Reshaping a minibinder for an arrestin-like domain

An arginine on a loop, next to a leucine, is the landmark of this site on an arrestin-like N-terminal domain-containing protein from a Planctomycetota bacterium. The binder was a 65-residue miniprotein that laid two helices across loops and strands of the target. All structures and binding effects described here were predicted by computer, and none was measured in an experiment.

Target sequence: MIPGITLTDGLTAFAPGDYLTGSISWSSSERPAWLELRLFWYTEGKGTQDIGVAIRERFTDPGHHGEKTFNLKAPSHPLSCSGRLVSIRWALELVSSDDQPVVKVDVVIAPGARETVLGHVE

Starting binder: SEEEEEEREEFQKRLAKHFMKQYRKRADKTSDVEEYTKELTILGDKFDEQLDGDPEAFEEILAEQ

Helix 1 of the binder ran from the target's Lys46 and Gly47, past Val86 and Ile88, to His77. Helix 2 reached from the target's Pro16 and Pro111 to the landmark pair, Arg84 and Leu85. Each mutant was made from, and compared with, the best design so far, called the working design. Edits always refer to binder residues.

1. K13N and A27G both lay in helix 1, where Lys13 rested on the target's Gly47 and Ala27 on its His77. Predicted affinity fell, and the mutant had no reliable binding position. Glycine may have loosened the helix and given up the histidine contact, though the edits were not tested separately.

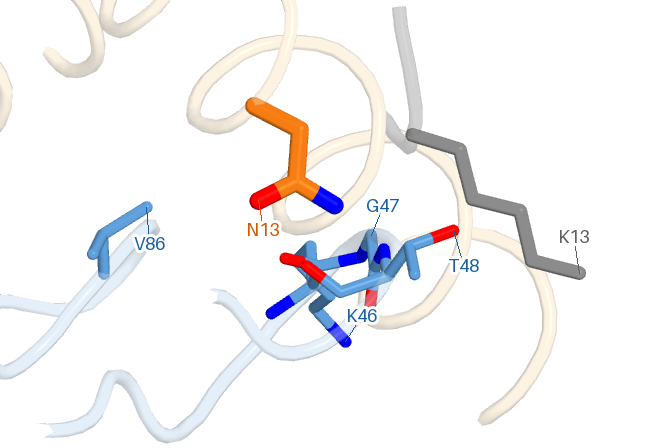
K13N overlaid on the earlier design's pose near target Lys46, Gly47, Thr48 and Val86, with the old side chain gray, the new one orange and target residues blue. Throughout, dashed lines are the polar contacts of just the one model drawn; the text goes by what most predictions agree on, which may be fewer bonds.

2. K13N was next combined with T37W and T41K in helix 2. Thr37 touched the target's Pro111, while Thr41 only grazed its Thr116 and Leu118. Predicted affinity rose, making this the working design. Asn13 and Lys41 hydrogen-bonded to the target backbone at Gly47 and Val117, respectively, and Trp37 spread over target Leu79, Ala110, Pro111 and Thr116. The broad indole ring plausibly covered surface that threonine could not reach, but the credit belonged to the edits as a group.

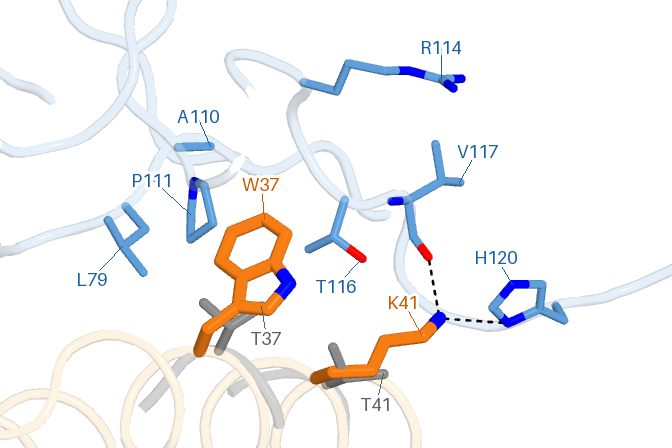
T37W and T41K with target Leu79, Ala110, Pro111, Thr116 and Val117.

3. Y23V and W37M replaced aromatic residues: Tyr23, which lay against the target's Pro78 and Ile88, and the newly added Trp37. The result was a fall in predicted affinity. Val23 scarcely reached Ile88, and Met37 lost Ala110 while keeping the other partners. Reduced nonpolar coverage was a likely cause.

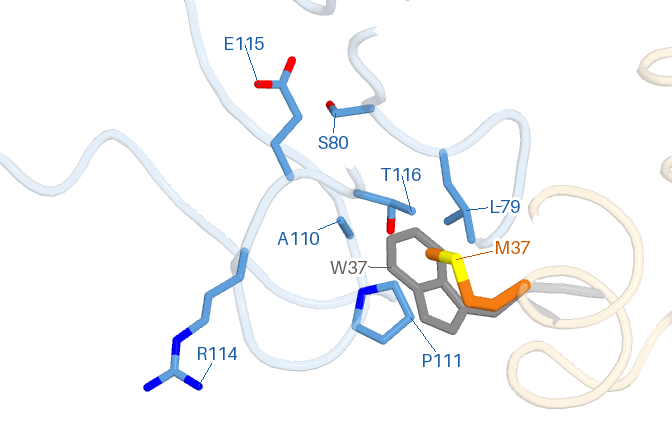
W37M with target Leu79, Ala110, Pro111 and Thr116.

4. Y36L and D45A altered helix 2. Tyr36 leaned on the target's His77 and Leu79, and Asp45 hydrogen-bonded to the backbone of its Gly119. Predicted affinity rose, and both edits were kept. Leu36 retained only His77, Ala45 merely brushed the target, and the binder's Phe19 gained target Leu118. These contacts did not readily explain the rise, although leucine and alanine both favor helices.

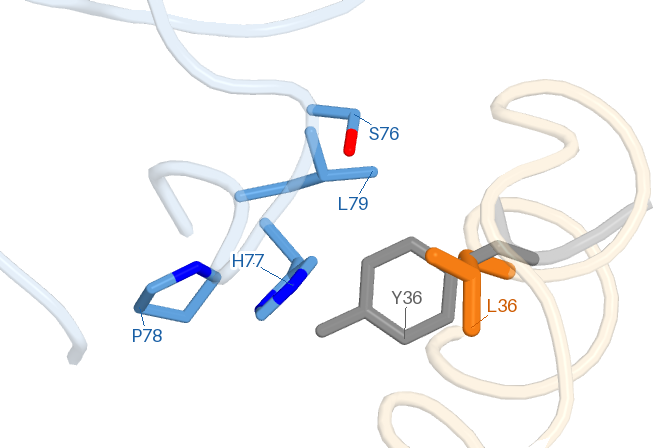
Y36L with target Ser76, His77, Pro78 and Leu79.

5. A16N and L40I changed Ala16, tucked against the target's Lys46 and Leu85, and Leu40, seated on its Cys81 and Leu118. Predicted affinity fell sharply. Asn16 hydrogen-bonded to target Thr43, but the binder's Gln12 and Asn13 lost their bonds to Lys46 and Gly47, and Ile40 hardly met Leu118. The larger residue at 16 may have displaced helix 1, costing more than its new bond supplied.

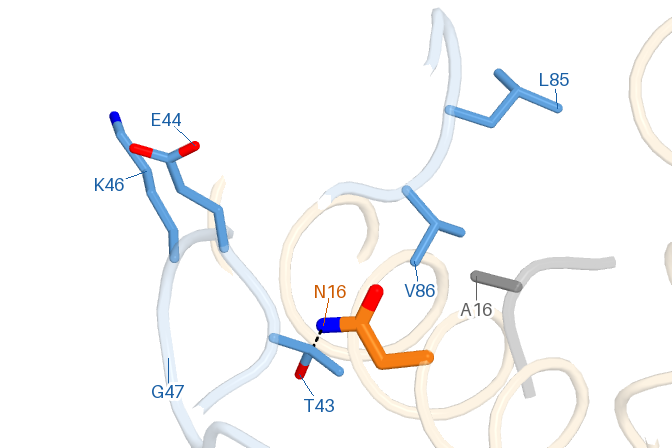
A16N with target Thr43, Lys46, Gly47 and Leu85.

6. G44S and L51I involved Gly44, in faint contact with the target's Leu118 and Gly119, and Leu51, which lay on its Arg84 and Leu85. This mutant was predicted to bind more weakly. Ile51 kept the same partners. Ser44 settled on Leu118 while the binder's Phe19 and Leu40 lost it, suggesting that serine had crowded out better nonpolar contacts.

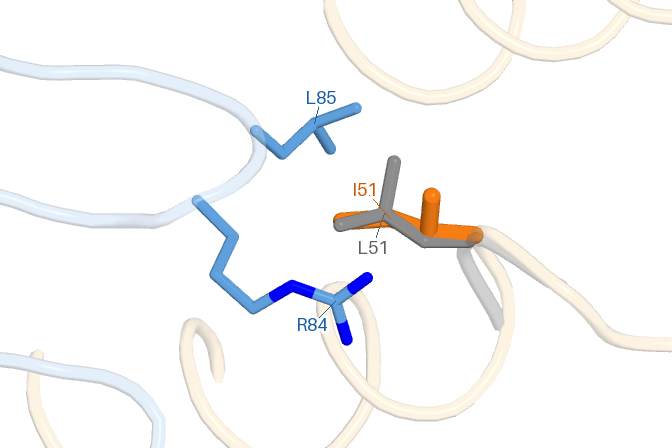
L51I with target Arg84 and Leu85.

7. A27S and A45T put hydroxyl groups on Ala27, beside the target's His77, and Ala45, which skimmed its Gly119 and Val121. Predicted affinity dropped steeply, and no trustworthy complex emerged. Both replacements favor helices less than alanine does, which may have contributed.

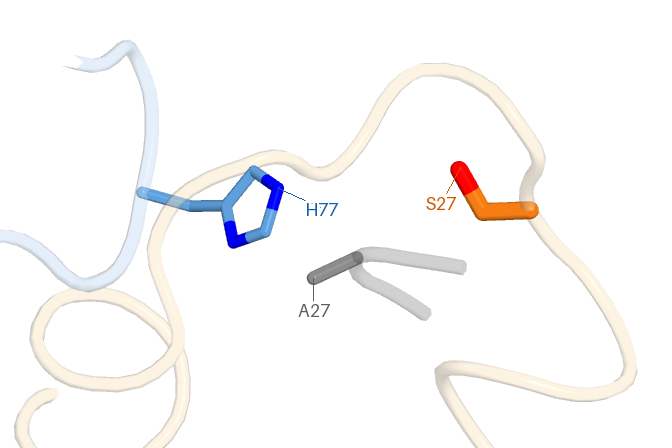
A27S overlaid on the earlier design's pose, with target His77.

8. L51K and D52E addressed the landmark, where Leu51 covered the target's Arg84 and Leu85 and Asp52 formed a salt bridge with Arg84. A large fall in predicted affinity followed, with the binder's placement uncertain. Lysine probably set an unwelcome positive charge beside the arginine, while glutamate kept the negative charge but changed its reach.

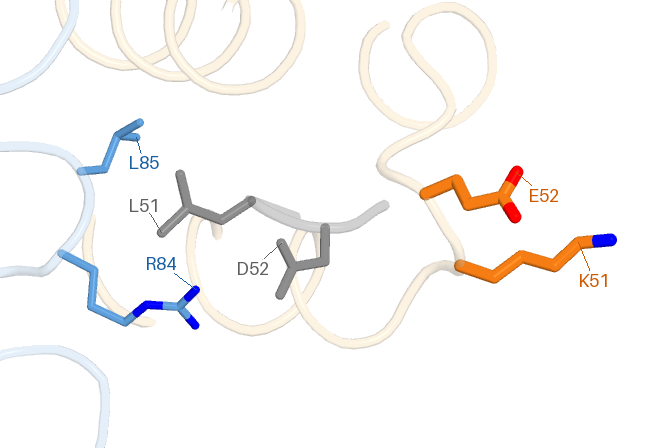
L51K and D52E overlaid on the earlier design's pose, with target Arg84 and Leu85.

9. F11Y, A16G and W37M came together. Phe11 had no lasting target contact, and Ala16 sat on the target's Lys46 and Leu85. Trp37 covered target Leu79, Pro111 and Thr116, also hydrogen-bonding to the last. Predicted affinity fell. Tyr11 stayed out of the interface, Gly16 made only glancing contacts, and Met37 held just Pro111. As in mutant 3, methionine seemed an incomplete substitute for the indole.

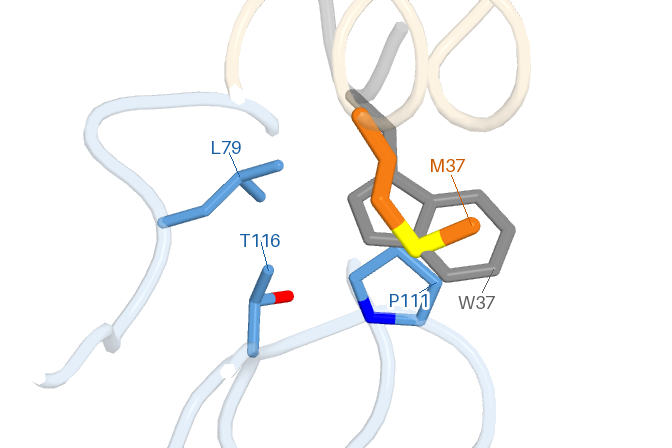
W37M with target Leu79, Pro111 and Thr116.

10. R24A and D52A removed charges from Arg24, just within reach of the target's Asp50, and Asp52, paired with its Arg84. Predicted affinity fell far, and the mutant could not be placed with confidence. Losing the salt bridge to Arg84 was a plausible cause, though Arg24 may also have mattered.

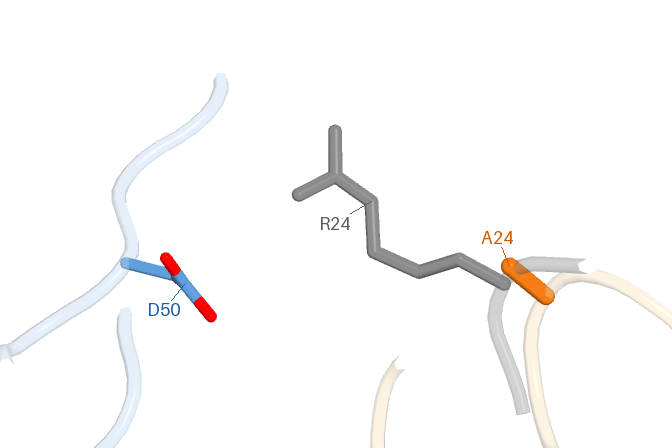
R24A with target Asp50.

11. V33P and L40I changed Val33, against the target's Pro16 and Ser76, and Leu40, against its Cys81 and Leu118. Here predicted affinity declined. Pro33 kept its partners, whereas Ile40 traded its own for target Leu79. Both mutants carrying Ile40 had loosened its hold on Cys81 and Leu118, hinting that leucine's shape fitted better. Proline may also have strained the helix.

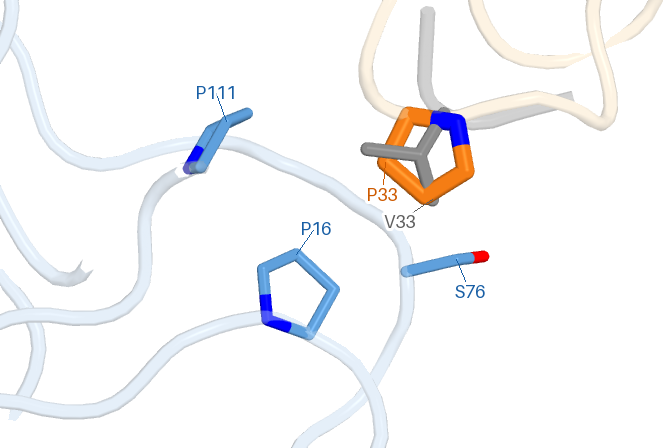
V33P with target Pro16, Ser76 and Pro111.

12. K17D in helix 1 and I42R in helix 2 replaced residues that had no consistent contact with the target. Predicted affinity rose, and the mutant became the working design. Asp17 hydrogen-bonded to the backbone of target Thr48, and the binder's Arg24 formed a salt bridge with target Asp50. Arg42 remained off the interface. The Thr48 bond was the more persuasive explanation, since the salt bridge had also appeared in mutants that fared worse.

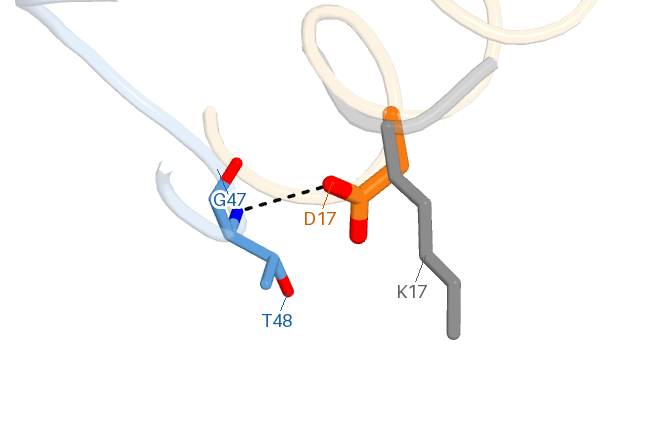
K17D with target Gly47 and Thr48.

13. A16G, Y23V and K41V all shortened side chains. Ala16 touched the target's Lys46 and Leu85, and Lys41 its Thr116. Tyr23 lay on target Pro78 and Ile88 and hydrogen-bonded to the Leu79 backbone. Predicted affinity held about level, and the working design was retained. All the replacements made slight or no contact, while the binder's Phe47 regained target Leu85. The contacts left this tolerance largely unexplained, but it pointed toward W37M as the costly edit in mutants 3 and 9.

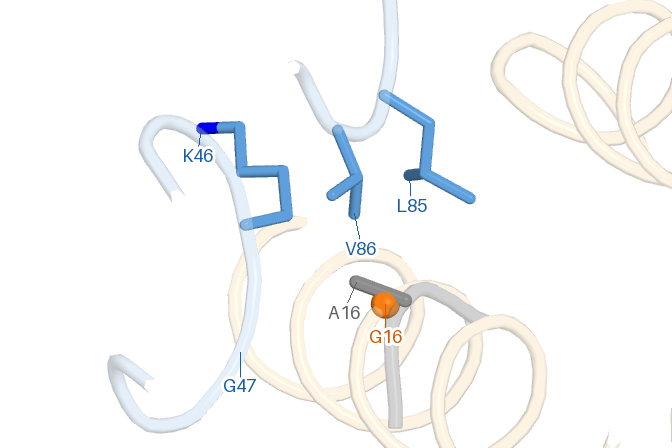
A16G with target Lys46, Gly47, Leu85 and Val86.

14. A16K and F19Q made part of helix 1 more polar. Ala16 faced the target's Lys46 and Leu85, and Phe19 its Val86 and Leu118. Predicted affinity plunged, leaving no dependable binding position. Lysine may have crowded and repelled Lys46, and glutamine was probably a poor partner for the nonpolar pair.

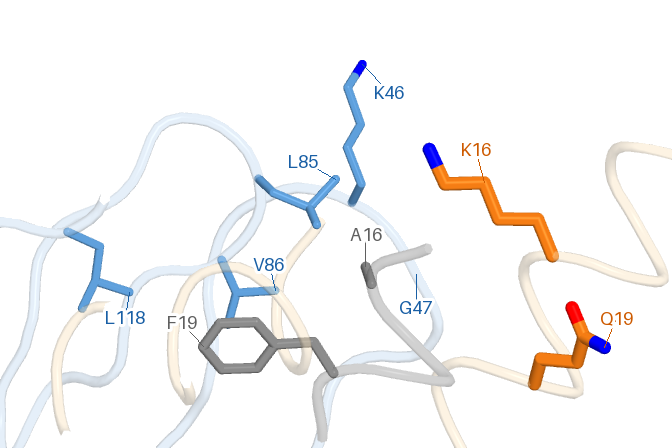
A16K and F19Q overlaid on the earlier design's pose, with target Lys46, Leu85, Val86 and Leu118.

15. Y23H and A45L changed Tyr23, with its hold on the target's Pro78, Leu79 and Ile88, and Ala45, which only just met its Gly119. The fall in predicted affinity was large, and the modelled complex was unreliable. Since valine had been tolerated at 23, loss of tyrosine alone seemed an insufficient reason. Histidine's polarity or leucine's bulk might have been responsible.

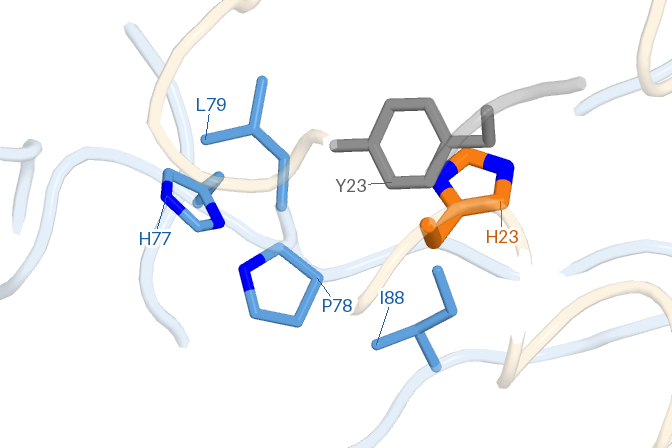
Y23H overlaid on the earlier design's pose, with target His77, Pro78, Leu79 and Ile88.

16. Q12E and D28A lay in helix 1. Gln12 rested against and hydrogen-bonded to the target's Lys46, while Asp28 had no stable contact. Predicted affinity rose, and both edits were kept. Glu12 formed a salt bridge with Lys46, and the binder's Tyr23 gained target His77. Charge pairing likely helped, and Ala28, still away from the target, may have steadied the helix.

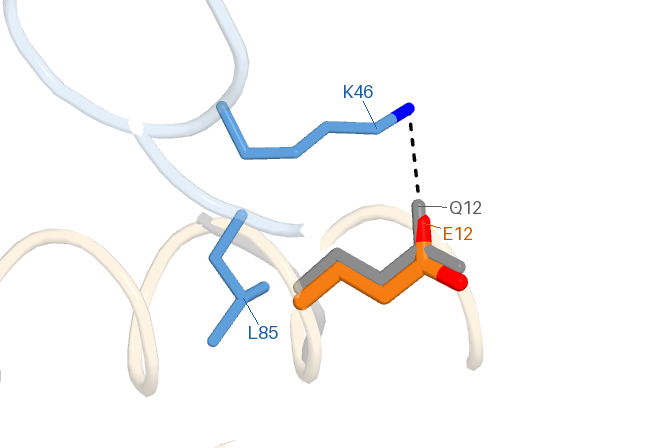
Q12E with target Lys46 and Leu85.

Mutant 16 was the best design overall, with a confidently modelled interface and predicted affinity far above that of the start. It carried Q12E, K13N, K17D, D28A, Y36L, T37W, T41K, I42R and D45A.

Final binder: SEEEEEEREEFENRLADHFMKQYRKRAAKTSDVEELWKELKRLGAKFDEQLDGDPEAFEEILAEQ

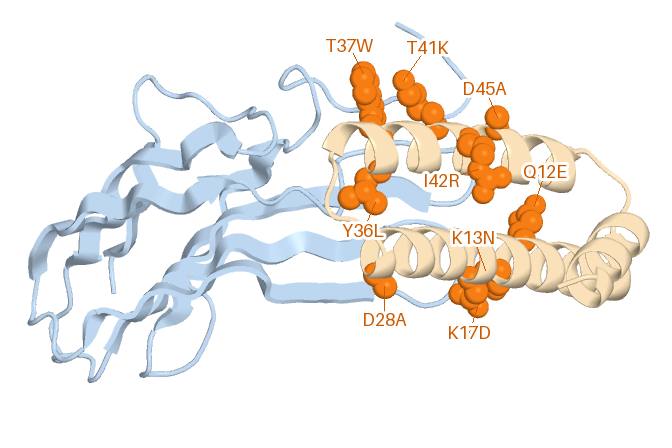
The final complex, with the target pale blue, the binder pale orange and side chains that differ from the start shown as orange spheres.

Because edits always came in groups, advice about single positions remains an inference. The predictions favored nonpolar binder residues at the center: Phe19 on the target's Val86 and Leu118, Leu40 on its Cys81 and Leu118, and a broad Trp37 across its Leu79 and Pro111. Leu51 covered target Arg84 and Leu85. The binder's Leu15 and Met20 also met nonpolar surface but were never varied, and its Tyr23 appeared replaceable by valine in one setting.

Around this center, the predictions favored matched polar groups: binder Glu12 for target Lys46, Asp52 for Arg84 and Arg24 for Asp50, with Asn13 and Asp17 bonding to the target backbone at Gly47 and Thr48. They also favored small residues at binder positions 16 and 44, and alanine at 27 and 45. They argued against lysine facing the target's positive charges, a polar residue at 19, methionine at 37, isoleucine at 40 and added bulk at 16.